The target was a BON domain-containing protein from Rhizobium.

Target sequence: MKFGPDNYNHEERCSQGHSSASTIATIEAALSADPEIDSSAIEIRMLGPVVLLEGFITKAVDRDKAISLAAMIVGWENVHDRMLSRFPTQ

Starting nanobody binder, numbered sequentially along the chain: EVQLVESGGGLVQPGGSLRLSCAASDYSISTYNMGWYRQAPGKGREFVAAIRDNGVTVYADSVKGRFTISRDNSKNTVYLQMNSLRAEDTAVYYCAAFHWRRGNLQYWGQGTQVTVSS

The two are predicted to dock like this:
């Protein structure tokens, strides 16, 4: 007998209790407060319930951490990663 | 498998305080980000507070200044101190563990009821 967390996938659309601006501010605060993440080039936007992570990251582990932080706030299903790696310019 | 058990819920008057505990078993929570979430009847889950594996804390705007999340890795337990409680804080409160790097790896408790009513 098992119960999964599948019923949480629609939290933002159903009754998050927070505005889009408040949600963005919360994620920005989480990223800025974390000394292990270089978040200086990360941009956050919302499209409905979905959080878009855009901009640049320099370390692959920072990408995973940023996604995990946002997912804790809005739910895993609602985070879309569009960040670009800042490697040598082309 | 990580099992999470919340406790400390109950009935409290507006302005009162409660302290929720979330005890984990089978695995150490030291490599997990821990969070508290709440769900009122007929509504979706709402983020309340989180504490990262490195101790960094994050709060929803609606609870800042009133709620404090903390963790005690030696007891494998996470706490939510809730002060200045209001009727709108009434909900089932869930503890969750999210792996620090693999955000899709998560475990949830069964929830504890908090009711704020005069």

All structures and binding outcomes here were computed, and none was measured.

## Candidate 1: N33K, A50L, F98G

Binder residues N33 (CDR1), A50 (CDR2) and F98 (CDR3) all lay against target M72. Changing them together was predicted to be strongly deleterious, and the starting design was kept. No reliable binding pose emerged. Adding charge and bulk near the methionine while removing an aromatic ring may have spoiled its pocket, but no single change could be blamed.

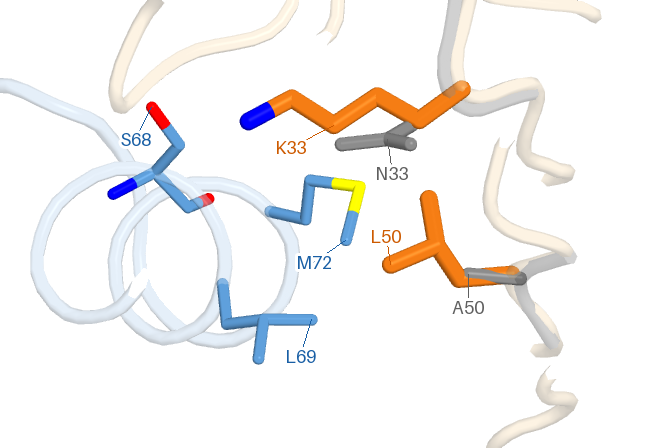
A50L and N33K, laid onto the earlier design's pose near target S68, L69 and M72, with old side chains gray, new ones orange and target residues blue. Dashes in these pictures mark polar contacts in a single prediction; the description keeps to bonds found in a majority of the models.

## Candidate 2: R52L

In CDR2, binder R52 packed against target D34 and formed a salt bridge with it. The modelled interaction got stronger with leucine, making this the best design so far.

L52 contacted target L69. In the shifted pose, binder Y37 packed on target M72 and binder W100 on target D64, while binder R101 lost its packing and salt bridge with D64. Nonpolar contact probably outweighed the lost charge pairs, which often contribute little when exposed to water.

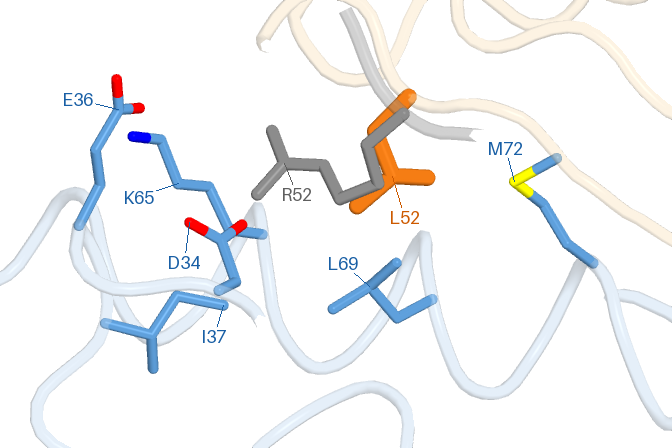
R52L with target D34, E36, I37, K65, L69 and M72.

## Candidate 3: G35V, Y59H, F98W

Binder G35 only grazed target M72, binder Y59 was similarly marginal at target T26, and binder F98 rested on M72. The combination was predicted to be neutral and was not retained.

V35 now packed on M72, W98 covered target A71 as well as M72, and H59 remained peripheral. The pose moved, costing binder N54 its hydrogen bond to target D34 and binder W100 its contact with target D64. Gains and losses may have cancelled.

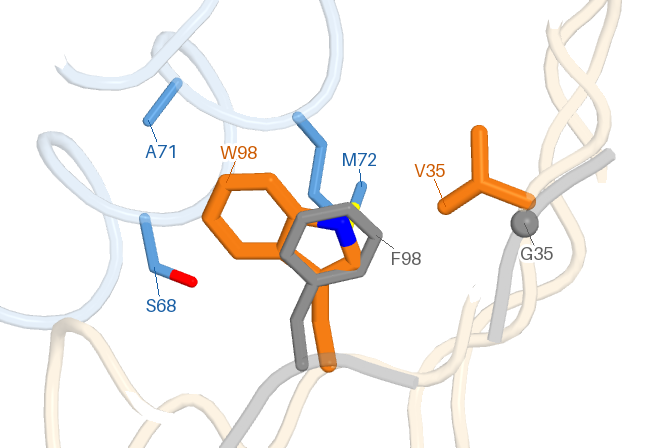
F98W and G35V with target S68, A71 and M72.

## Candidate 4: V56N, Y59F

Binder V56 in CDR2 packed on target A33, while binder Y59 scarcely reached target T26. Predicted affinity was much higher after these changes, and both were carried forward.

N56 kept the packing and added a hydrogen bond to the backbone of A33. As the pose adjusted, binder N54 traded its hydrogen bond to target D34 for one to that same backbone. Binder L52 gained contact with A33 and binder V58 with target A29, although binder W100 left target D64. Because F59 still hardly touched the target, the asparagine's backbone bond was the likelier cause, but the changes were not tested separately.

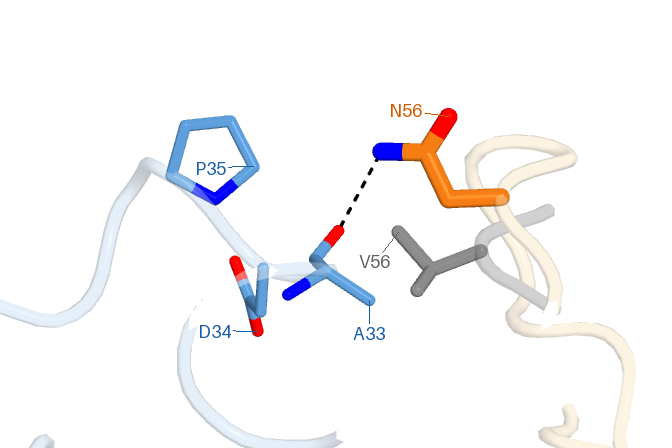
V56N with target A33, D34 and P35.

## Candidate 5: N54T, F98Y

Binder N54 was hydrogen-bonded to the backbone of target A33, and binder F98 lay on target M72. This pair of changes was expected to hurt binding and was dropped.

Y98 preserved the M72 contact, whereas T54 packed on target P35 without the hydrogen bond. The shorter, branched threonine may have been unable to reach the backbone, though this candidate alone could not exclude a cost from the tyrosine.

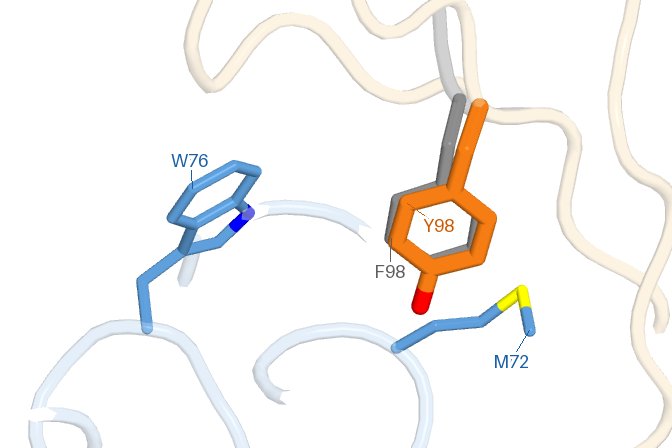
F98Y with target M72 and W76.

## Candidate 6: G35A

Binder G35 had no consistent contact with the target. Alanine was predicted to be neutral, so glycine stayed. The new methyl group touched target M72, but the pose shifted and binder N33 lost its own contact with that residue. One small contact apparently replaced another.

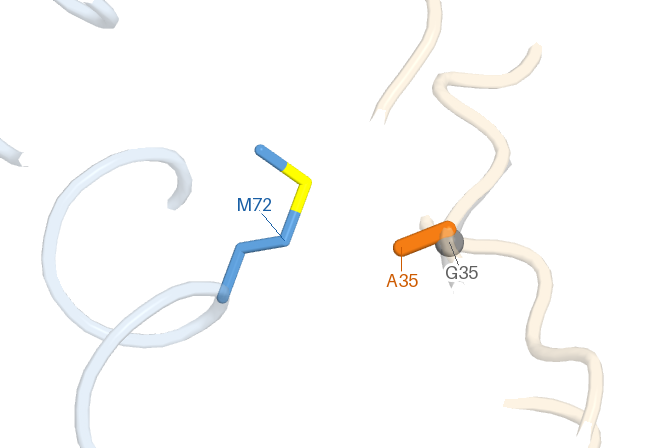
G35A with target M72.

## Candidate 7: G103N, N104S

In CDR3, binder G103 brushed target W76 and binder N104 packed against it. Predicted affinity was essentially unchanged, and neither change was kept. N103 packed on W76 and made a backbone hydrogen bond with it, while S104 had no lasting contact. The interaction seemed simply to pass to the neighbouring position.

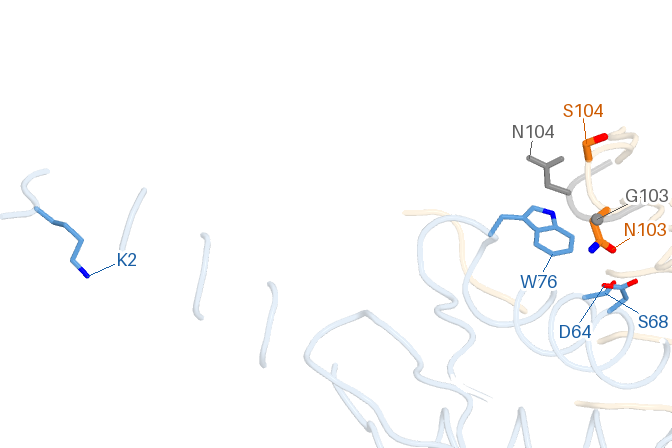
G103N and N104S with target K2, D64, S68 and W76.

## Candidate 8: Q106E

Binder Q106, also in CDR3, made only slight contact with target W76. Glutamate was predicted to be harmless but brought no gain, leaving the best design so far unchanged. E106 formed a hydrogen bond to W76. A carboxylate can accept such a bond from the indole NH, but competition from water may have limited its value.

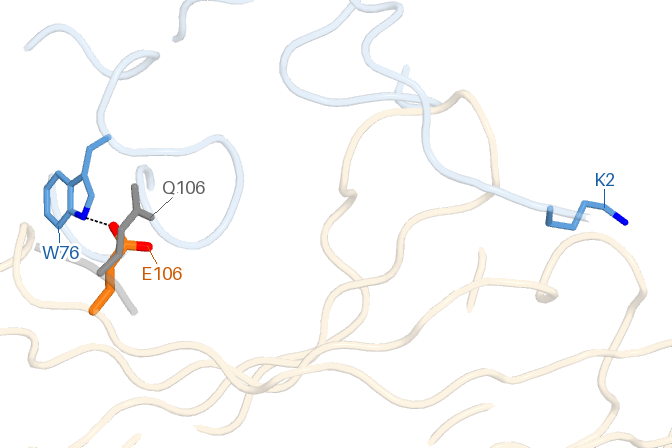
Q106E with target K2 and W76.

## Candidate 9: G103I

Binder G103 lay just within reach of target W76. With isoleucine, the modelled interaction was about as strong as before, and the change was set aside. I103 packed on target I67 and S68, so there was room for a branched side chain. The contacts did not explain why this added packing brought no benefit.

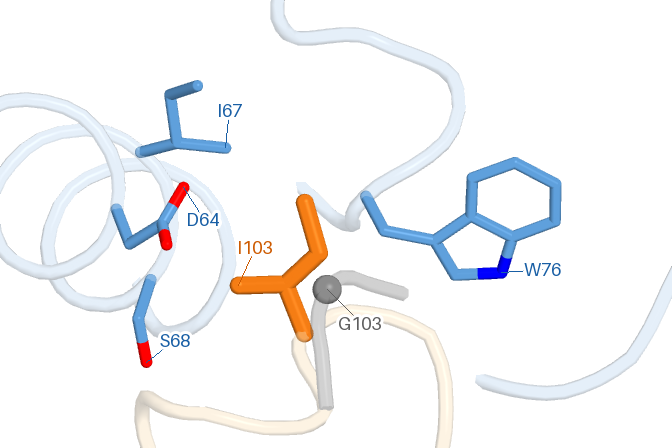
G103I with target D64, I67, S68 and W76.

## Candidate 10: N56R

Binder N56 both packed on target A33 and hydrogen-bonded to its backbone. Predicted affinity was lower with arginine, and asparagine was retained. R56 still touched A33 but lost the hydrogen bond, and the altered pose took binder L52 off target D34. The long, flexible side chain probably could not place a polar group where the compact amide had.

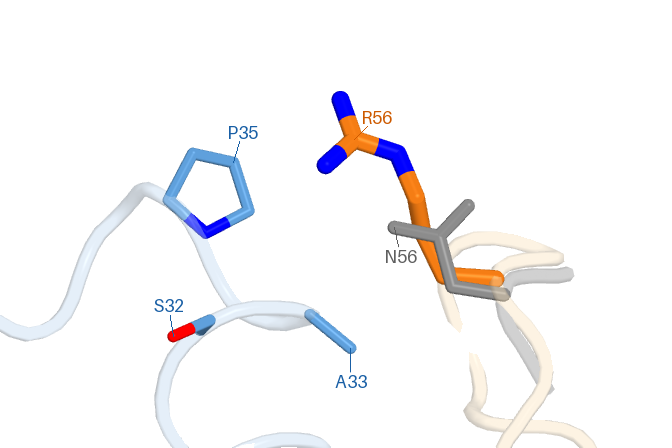
N56R with target S32, A33 and P35.

## Candidate 11: A50M, G103V, Q106E

In the best design so far, binder A50 had little contact with target M72, and binder G103 and Q106 only skimmed target W76. Together the changes were predicted to be beneficial, and all were carried forward.

M50 reached target A30, M72 and I73, bridging nonpolar surfaces on neighbouring helices. V103 packed on W76, and E106 both packed on it and hydrogen-bonded to it. The pose shifted, restoring contact between binder W100 and target D64. Since Q106E alone and other residues at position 103 had made little predicted difference, methionine filling an underused space was a plausible explanation, although its effect was not isolated.

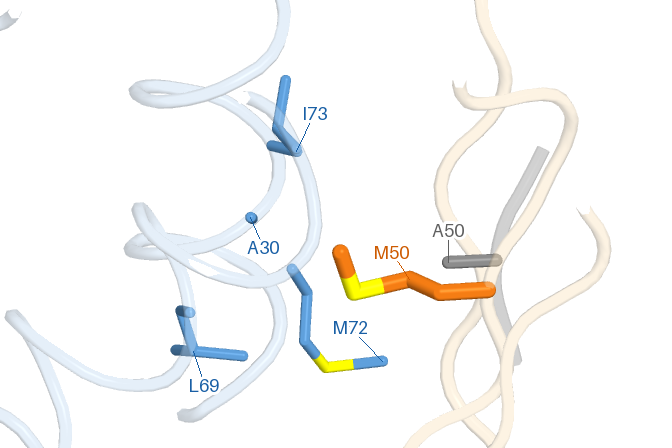
A50M with target A30, L69, M72 and I73.

## Candidate 12: V58P, V103I, N104F

Binder V58 sat against target A29 and A30, binder V103 packed on target W76, and binder N104 was by now only loosely in touch with W76. The changes were predicted to be very harmful and were discarded.

The complex could not be modelled with confidence. Isoleucine at 103 had been tolerated in an earlier design, which pointed toward the other changes. Proline may have distorted the strand at position 58, or phenylalanine may have crowded CDR3.

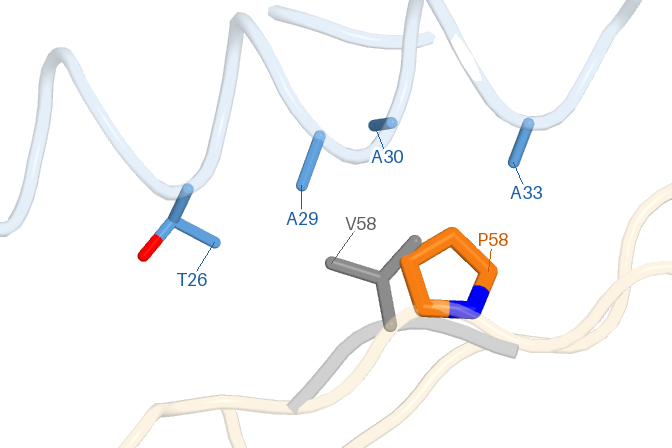
V58P with target T26, A29, A30 and A33.

## Candidate 13: F98M, W100H, V103L

Within CDR3, F98 contacted target M72, W100 spanned target V61, D64 and K65, and V103 met target W76. The modelled interaction got weaker, so the changes were not adopted.

M98 still packed on M72, and L103 reached target D64, I67 and W76. In the new pose, binder H99 made a backbone hydrogen bond with target S68 and binder R101 touched V61. H100, however, only grazed D64, K65 and S68. Losing the broad tryptophan ring may have outweighed the gains, though the other changes could have contributed.

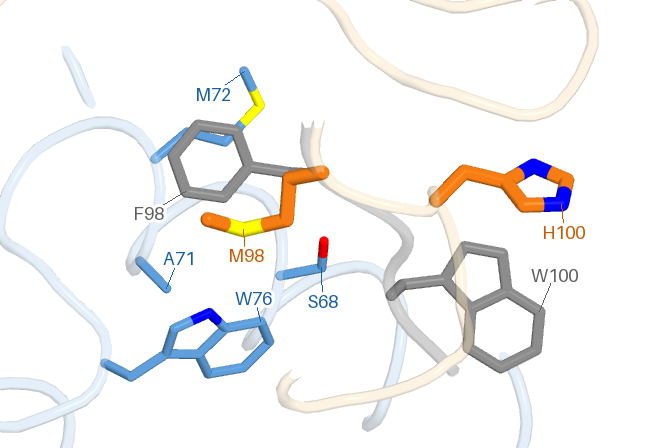
W100H and F98M with target S68, A71, M72 and W76, with the old binder laid onto the new pose.

## Candidate 14: F98Y

Binder F98, which packed on target M72, was changed on its own. Tyrosine was predicted to be neutral, and phenylalanine remained. With a shift in pose, Y98 kept M72 and also touched target W76. The ring thus appeared to matter more than the hydroxyl, which made N54T the likelier cause of the predicted loss in candidate 5.

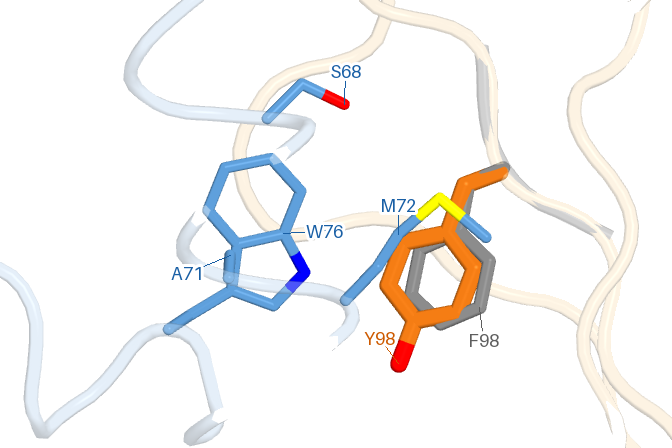
F98Y with target S68, A71, M72 and W76.

## Candidate 15: L52F, V58L

Binder L52 packed on target A33, D34 and L69, and binder V58 on target A29 and A30. Enlarging both gave much lower predicted affinity, and the smaller residues were kept.

F52 gained A30 but left D34, while L58 extended to target T26. The pose moved and binder V103 picked up target D64, but binder M50 lost A30 and target I73, and binder W100 lost target V61. The larger side chains probably competed with M50 for the space around A30 and unseated the binder.

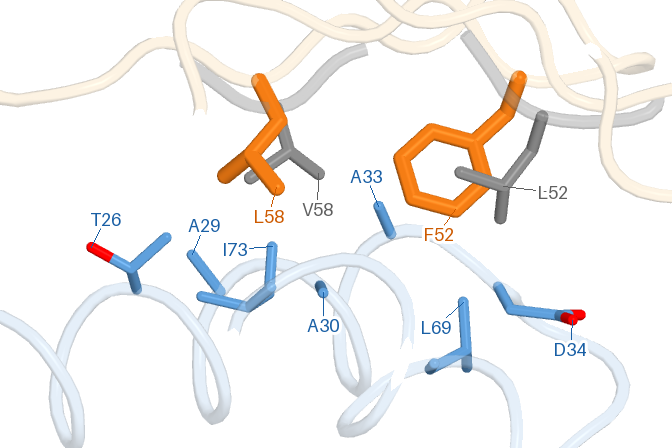
L52F and V58L with target T26, A29, A30, A33, D34, L69 and I73.

## Candidate 16: N56Y

Binder N56 engaged target A33 through packing and a hydrogen bond to its backbone. Tyrosine was expected to hurt binding severely and was rejected. Y56 retained the packing but not the bond. As with arginine, this suggested that the site needed a short polar side chain, although the contacts did not explain why tyrosine cost more.

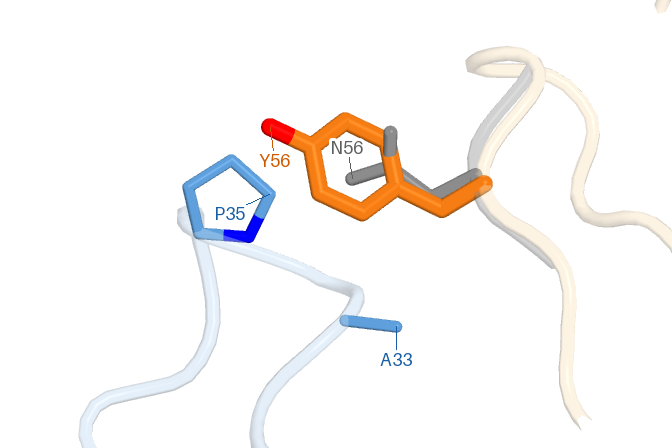
N56Y with target A33 and P35.

## The final design

Candidate 11 was the best overall, carrying A50M, R52L, V56N, Y59F, G103V and Q106E. Its interface was predicted with confidence, and its modelled interaction was much stronger than that of the starting design.

Final sequence: EVQLVESGGGLVQPGGSLRLSCAASDYSISTYNMGWYRQAPGKGREFVAMILDNGNTVFADSVKGRFTISRDNSKNTVYLQMNSLRAEDTAVYYCAAFHWRRVNLEYWGQGTQVTVSS

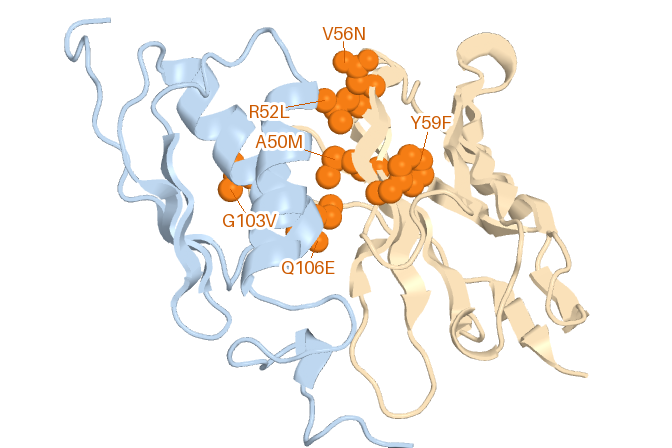
The whole final complex, with the target pale blue, the binder pale orange and side chains that differ from the start as orange spheres.

The predictions favored close, mainly nonpolar packing on the target's helical face. Target M72 was central, surrounded by binder N33, Y37, M50 and an aromatic ring at 98, with Y37 also hydrogen-bonded to its backbone. Medium-sized aliphatic residues at binder positions 50, 52 and 58 suited the patch formed by target A29, A30, A33, L69 and I73. Short amides at 54 and 56 suited the backbone of target A33, and tryptophan at 100 covered target V61, D64 and K65. In the framework, binder F47 packed on target T26 and I73, and binder D61 hydrogen-bonded to target S22; neither was varied.

Binder positions 35, 103 and 106 were more tolerant, and extra contacts there did not by themselves raise predicted affinity. The predictions disfavored arginine at 52 despite its salt bridge, long or bulky residues at 56, and enlarging 52 and 58 together. Combinations that removed the amide at 54 or the aromatic rings at 98 or 100, or placed proline at 58, also fared worse in the models.